# Fitting a minibinder to an Rrf2 family regulator

The binder covers the C-terminal end of its target, an Rrf2 family transcriptional regulator. This surface runs from a helical face of mostly small side chains, past several charged residues, to a hydrophobic tail.

Target sequence: MRVSQKLEYACRAMAQLAKQADAKTITRLDEIAQREAVSSNFLVQILNDLRRSGLVTSKRGKFGGYLLSGKVDDITLFDIVQSVEPTLLEDTTNTEGASGAAVNKAWSSASTIFAASLRTIKLTDLTETDSGPMFYI

Starting binder: SLVALFKRRLRRRLRDLRENIRKDPENAEAYVKVFEGLAAAAEAWVAEEVASGELPRRDQRELREGLRRLKRKFREVKRRVARAKRAANQ

The two are predicted to dock like this:
Amino acid sequence: MRVSQKLEYACRAMAQLAKQADAKTITRLDEIAQREAVSSNFLVQILNDLRRSGLVTSKRGKFGGYLLSGKVDDITLFDIVQSVEPTLLEDTTNTEGASGAAVNKAWSSASTIFAASLRTIKLTDLTETDSGPMFYI
Amino acid sequence: SLVALFKRRLRRRLRDLRENIRKDPENAEAYVKVFEGLAAAAEAWVAEEVASGELPRRDQRELREGLRRLKRKFREVKRRVARAKRAANQ
């Protein structure tokens, strides 16, 4: 499996905004870019996807910026993938050929387990400072 | 404390499992399979913490009890998922 640069940066941007959620702090684009080492141009594209899917709200003006929409505790990695790279969730196998049905069933099952795994990983898991073995629990 | 954090994380994960199954019952078996991996990771972590010799014996007992409770409750979830699948096939 390869995580695209776009998806990786989207996860970093979302984690940065999640760290500010308790204070309801509006975070500027340049602050997100600097803190998470993401290019500003790429970040604009990512934040537009996140806003269109309802994960992020933008505020206009010289004190404007970005903040999470809704409850941070409800956001999962599945939501981020669905927002910025939904094709990662697609099983494109068909059922053609003598073995096609079995091949399609195997990949569809694997895809379902992958999606389920993403739904168990909360955005707030990415904001914790404990990086030891218990992090995965 | 380490014990309190461990127990809180286990309770959260079990709550999330039940909620995901409730919200998306067609994929209940997938959620169960993902949770099996989590339970195995928790078991391995407890074994490593106990083997380190760094924890008081009371804390060792409490970690083991938390793990046993998780496994018992997970078996109950697995039985409910299996029953629901059989009923849907009839």
């Amino acid at each position: 499996m390869r995580v695209s640069q776009k998806l990786e940066y989207a996860c970093r941007a979302m984690a940065q905004l999640a760290k500010q959620a308790d204070a309801k702090t509006i975070t500027r684009l340049d602050e997100i870019a600097q803190r998470e080492a993401v290019s500003s141009n790429f970040l604009v594209q990512i934040l537009n996807d996140l806003r269109r899917s309802g994960l992020v709200t933008s505020k206009r003006g010289k004190f404007g910026g970005y903040l999470l929409s809704g409850k941070v505790d409800d956001i999962t990695l599945f939501d981020i993938v669905q927002s910025v790279e939904p094709t990662l969730l697609e099983d494109t196998t068909n059922t053609e050929g003598a073995s096609g049905a079995a091949v399609n069933k195997a990949w569809s099952s694997a895809s379902t387990i992958f999606a389920a795994s993403l739904r168990t990983i909360k955005l707030t898991d990415l904001t914790e400072t404990d990086s030891g073995p218990m992090f995965y629990i | 404390s380490l014990v309190a954090l461990f127990k809180r994380r286990l309770r959260r994960r079990l709550r999330d499992l039940r909620e995901n199954i409730r919200k998306d019952p067609e994929n209940a078996e997938a959620y169960v399979k993902v949770f099996e991996g989590l339970a195995a990771a928790a078991e391995a972590w407890v074994a490593e913490e106990v083997a380190s010799g760094e924890l008081p014996r009371r804390d060792q007992r409490e970690l083991r009890e938390g793990l046993r409770r998780l496994k018992r409750k997970f078996r109950e979830v697995k039985r409910r998922v299996a029953r629901a699948k059989r009923a849907a096939n009839q």

The binder has 90 residues, so every residue numbered above 90 is the target's. Each mutant is made from the best design so far, the incumbent, and compared with it. All structures and binding outcomes here are computed, not measured.

## Mutant 1

R9->H changes a helix 1 arginine that forms a salt bridge with E128, rests against M134 and hydrogen-bonds to its backbone. A41->L enlarges a helix 2 residue that grazes I137. Predicted affinity decreases relative to the incumbent. No reliable complex emerges, but histidine, shorter and mostly neutral, may be a poor partner for E128.

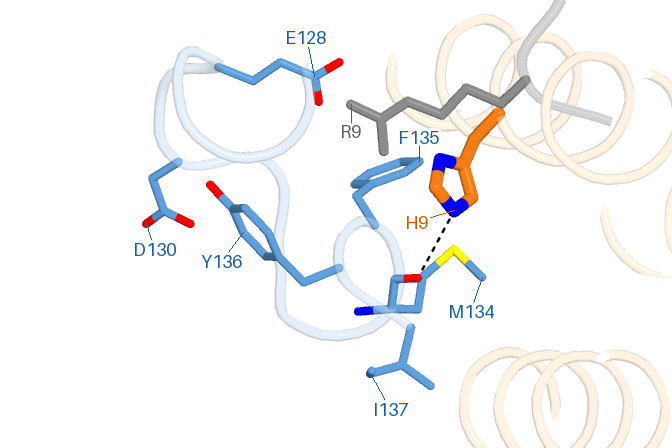
R9->H near target E128 and M134, with the old side chain gray, the new one orange and target residues blue. Each close-up shows one of several predicted models, with close polar atoms joined by dashes; a bond that most other predictions lack is treated as absent in the text.

## Mutant 2

D16->E lengthens the helix 1 acid paired with K122, and N27->S shortens a loop residue touching T112. The pair renders the binder less potent in the prediction. Its placement is uncertain, so contacts cannot explain why.

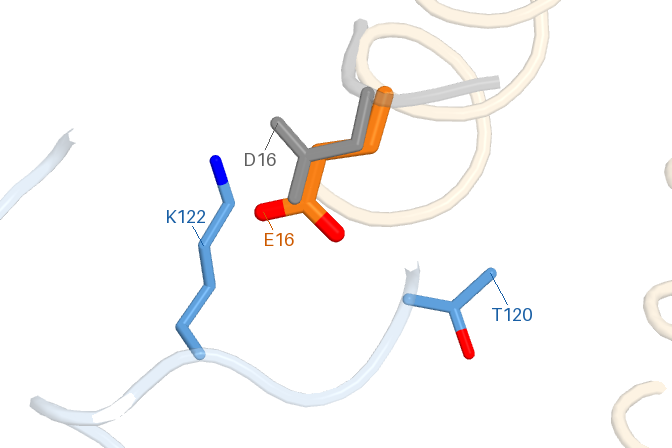
D16->E near target T120 and K122.

## Mutant 3

R9->K alters the partner of E128 and M134, and D24->E the loop acid paired with R119. A41->R lies beside I137, while L70->F, in helix 3, is off the interface. The modelled complex binds more tightly, and this mutant becomes the incumbent.

K9 and E24 keep their salt bridges while packing against I137 and R119, respectively. R41 hydrogen-bonds to the Y136 backbone, and F70 makes no lasting contact. Preserving charge while adding contacts probably helps, though no single mutation can be credited.

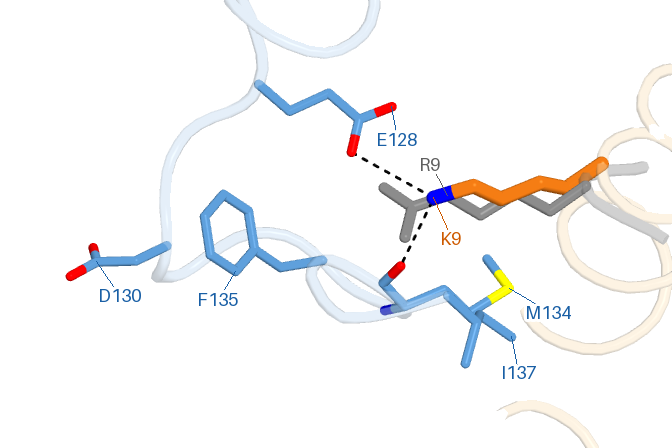
R9->K near target E128, M134 and I137.

## Mutant 4

L5->Y changes a helix 1 contact with M134. In helix 2, A30->H faces T112 and I113, Y31->I faces A116 and R119, and R41->L replaces the partner of Y136. With these in place, the binder is predicted to underperform the incumbent by far. No dependable pose results; crowding at position 30 and loss of the Y31 ring are plausible causes.

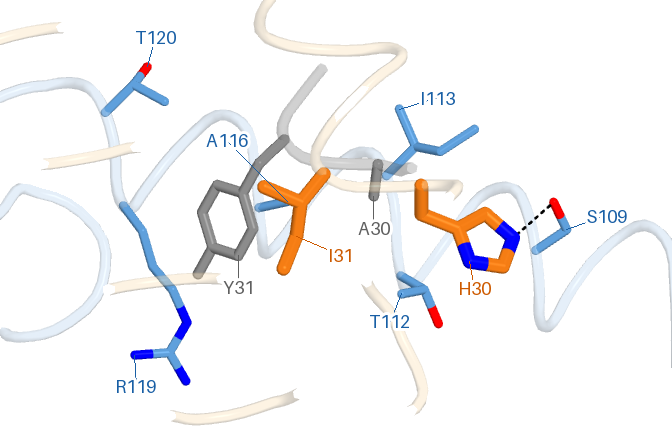
A30->H and Y31->I near target T112, I113, A116 and R119.

## Mutant 5

R13->M replaces a helix 1 arginine that bonds to D125 and the I137 backbone, and A42->L enlarges a helix 2 contact with I137. Computed affinity falls. L42 meets M134 and I137, but M13 holds nothing steadily, and K9 loses E128. The added packing apparently cannot repay the lost polar bonds.

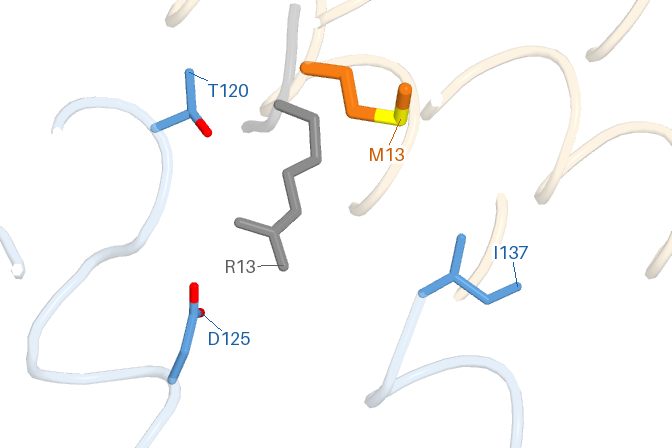
R13->M near target D125 and I137.

## Mutant 6

R13->G removes the side chain linking D125 and I137, while R41->H shortens the one reaching Y136. These render the binder less potent, as modelled. G13 only brushes I137, H41 disengages, and binder R12 also loses its bridge to D125. K9 picks up that acid, but probably cannot replace the arginines.

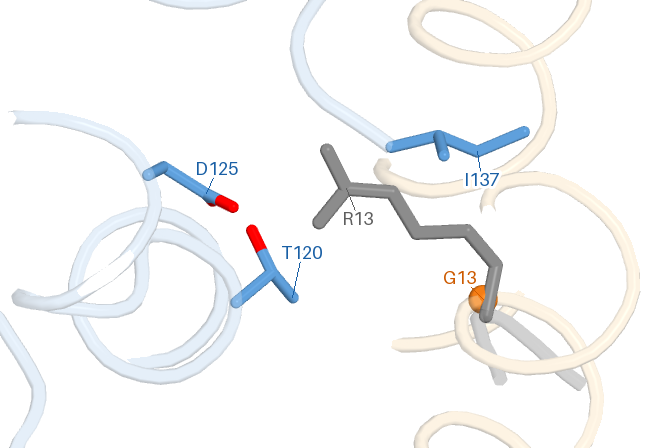
R13->G near target D125 and I137.

## Mutant 7

R12->Q and R13->Y neutralize both helix 1 partners of D125. The complex is predicted to bind less tightly than the incumbent's. Q12 lies against K122, Y13 packs and hydrogen-bonds with F135, and K9 shifts from E128 to D125. The thinner network of salt bridges is the likely cost.

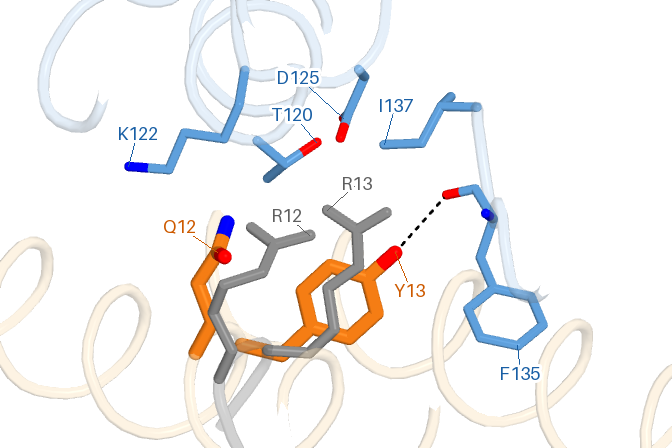
R12->Q and R13->Y near target K122, D125 and F135.

## Mutant 8

K9->R restores arginine beside E128, M134 and I137, and D16->E extends the partner of K122. With both in place, the binder is expected to underperform the incumbent. R9 keeps E128 but lacks the M134 backbone bond, and E16 touches K122 without a salt bridge. Both charges are conserved, which suggests that side-chain geometry matters too.

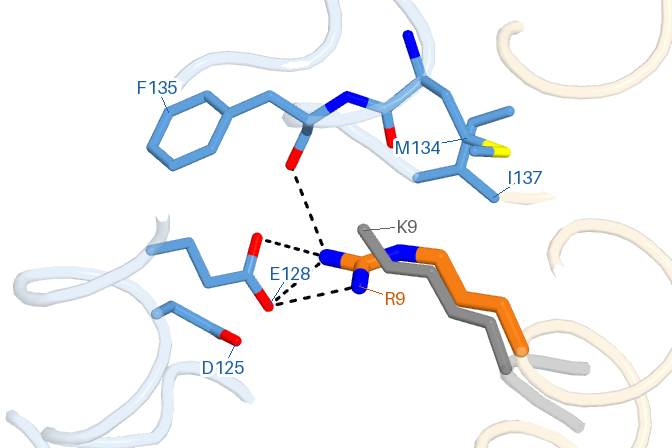
K9->R near target E128, M134 and I137.

## Mutant 9

R13->I replaces the link to D125 and I137. A30->Q, Y31->D and V34->E change the helix 2 face covering the target from T112 to T120. Predicted affinity drops sharply, and no trustworthy pose is found. Burying two acids against a largely uncharged patch is probably costly, as may be losing R13.

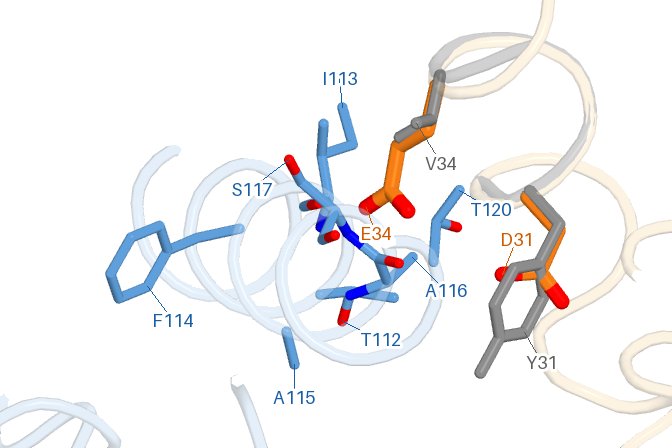
V34->E and Y31->D, laid onto the earlier design's pose, near target A116, S117 and T120.

## Mutant 10

Y31->N alone replaces the ring lying on A116 and R119. It renders the binder far less potent in the prediction. The bound arrangement is uncertain, but a small amide presumably cannot supply the ring's broad packing surface.

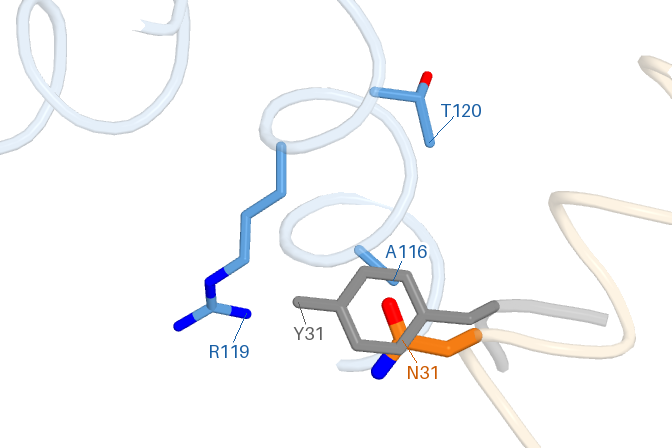
Y31->N near target A116 and R119.

## Mutant 11

In helix 2, L38->I reshapes a residue that grazes I137, and E49->Y replaces one with no regular target contact. The modelled complex binds more tightly, and both mutations are carried forward.

I38 brushes T120 and Y49 brushes P133. Elsewhere, binder L2 gains contact with M134, while R41 loses its bond to Y136. An aromatic ring may suit the hydrophobic tail better than an acid, though such light contacts explain little.

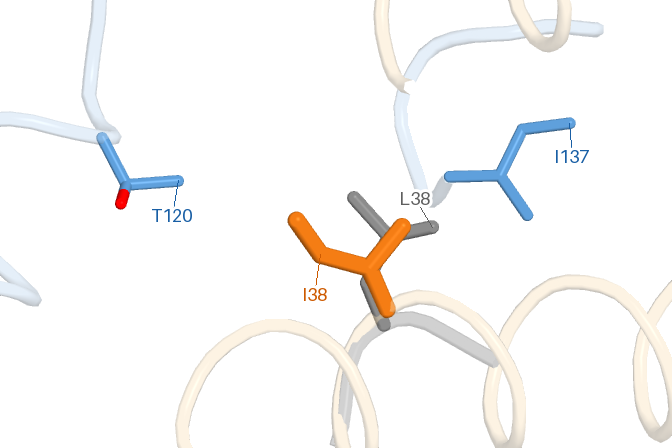
L38->I near target T120 and I137.

## Mutant 12

Y31->V exchanges the ring on A116 and R119 for a small hydrophobic group. With it in place, the binder is predicted to underperform the incumbent severely. V31 scarcely reaches A116, and the salt bridges of K9 and R13 disappear. Hydrophobicity alone seems insufficient; the ring may help seat the whole binder.

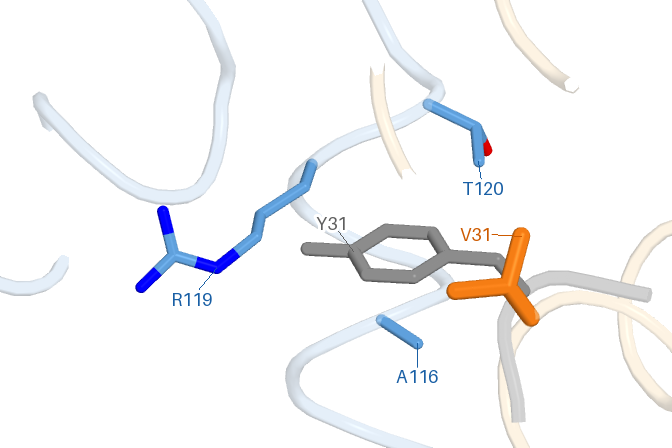
Y31->V near target A116 and R119.

## Mutant 13

I38->L restores leucine where isoleucine skims T120. Computed affinity about matches that of the incumbent, which keeps I38. L38 makes no persistent contact. Since this reversal matters so little, E49->Y probably supplies the gain in mutant 11.

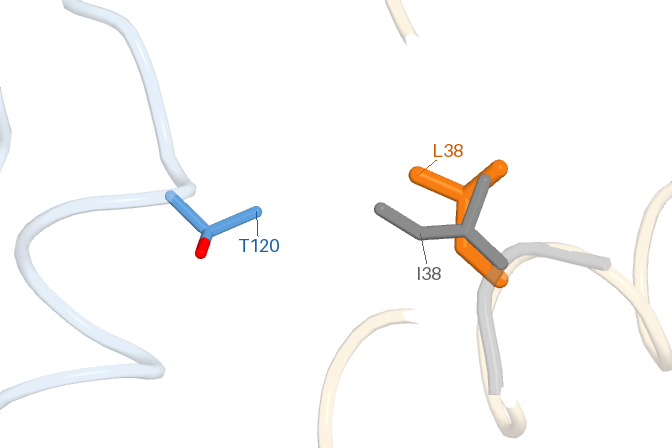
I38->L near target T120.

## Mutant 14

W45->V shrinks a helix 2 residue that covers M134 and I137 and hydrogen-bonds to the P133 backbone. The mutation renders the binder more potent, as modelled, giving a new incumbent.

V45 fits against P133 and I137, binder E48 and Y49 close onto P133, and R41 regains the Y136 backbone. Removing bulk may let the tail settle nearer helix 2.

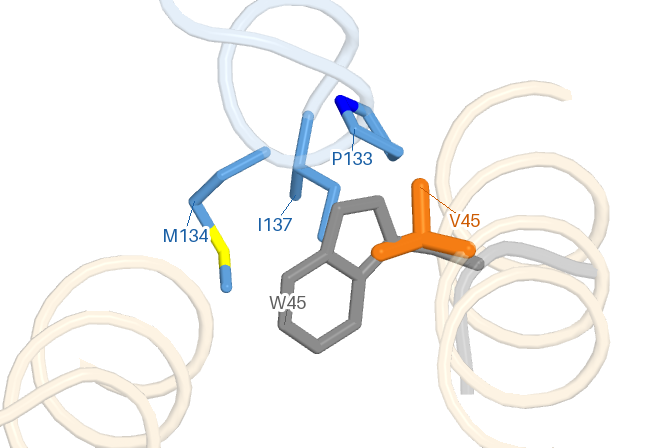
W45->V near target P133, M134 and I137.

## Mutant 15

L2->R changes a helix 1 contact with M134, and R12->Q the partner of K122 and D125. R41->K and A42->L alter residues meeting Y136 and grazing I137, respectively. The predicted complex binds far less tightly than the incumbent's.

R2 hardly reaches M134, Q12 disengages, K41 touches Y136 without the hydrogen bond, and L42 presses on I137. Binder L5 and K9 also release M134, so uncovering that methionine probably contributes.

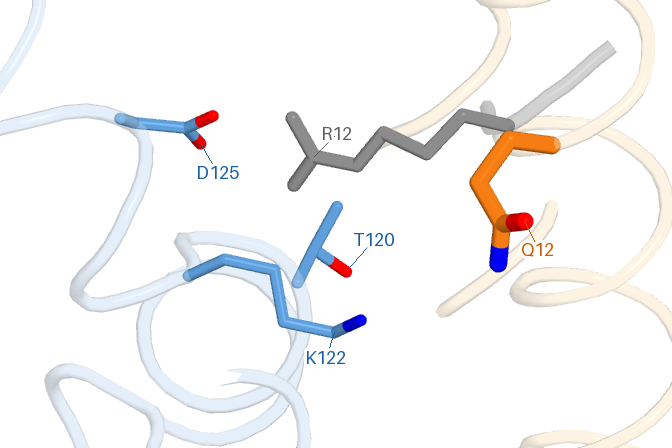
R12->Q near target K122 and D125.

## Mutant 16

R13->T shortens the partner of D125 and I137, and N27->T changes the loop contact with T112. With both in place, the binder is expected to fall far short of the incumbent. T27 still meets T112, but T13 has no stable contact, and E24 loses its bridge to R119. Losing R13 is the likelier cause, although no mutant isolates it.

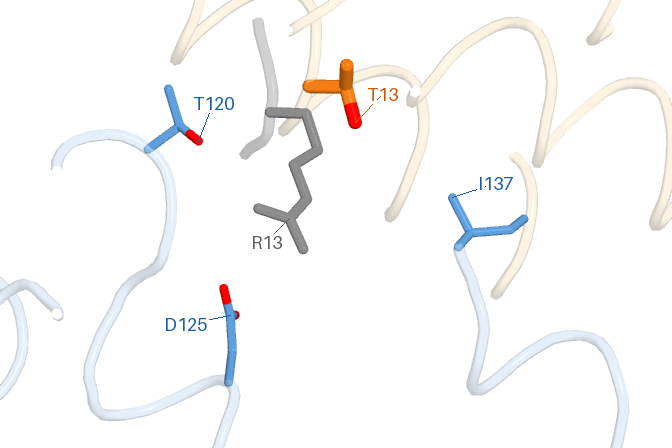
R13->T near target D125 and I137.

## What the target wants from a binder

The best design is mutant 14: SLVALFKRKLRRRLRDLRENIRKEPENAEAYVKVFEGIAARAEAVVAEYVASGELPRRDQRELREGLRRFKRKFREVKRRVARAKRAANQ

It carries R9->K, D24->E, L38->I, A41->R, W45->V, E49->Y and L70->F, and is predicted to bind far better than the start, with a confidently modelled interface.

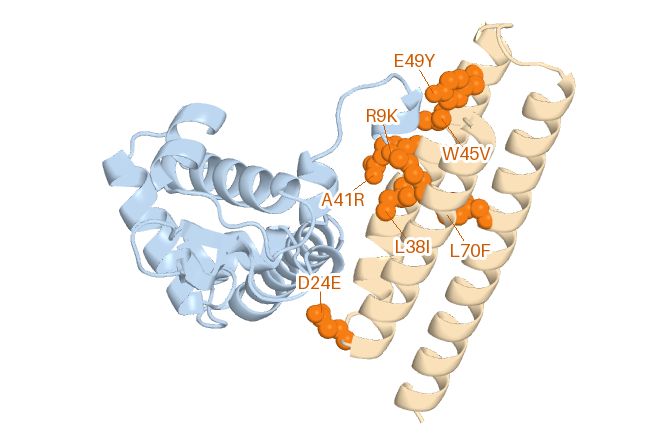
The final complex, with the target pale blue, the binder pale orange and side chains that differ from the start as orange spheres.

Against the target helix, the predictions favor tyrosine at binder position 31, lying on A116 and R119 and flanked by compact A30 and V34. Across the charged region they favor complementary partners: K9 for E128, R12 and R13 for D125, D16 for K122, and E24 for R119. At the tail they favor hydrophobic L2, L5 and F6 around M134, a small V45 and an aromatic Y49 beside P133, and R41 reaching the Y136 backbone. Position 38 accepts leucine or isoleucine.

The clearest things to avoid, each shown by single mutations, are a small side chain at 31 and a bulky tryptophan at 45. The predictions also disfavor neutralizing the basic residues at 9, 12 and 13 or lengthening D16, though that evidence comes only from combined mutations.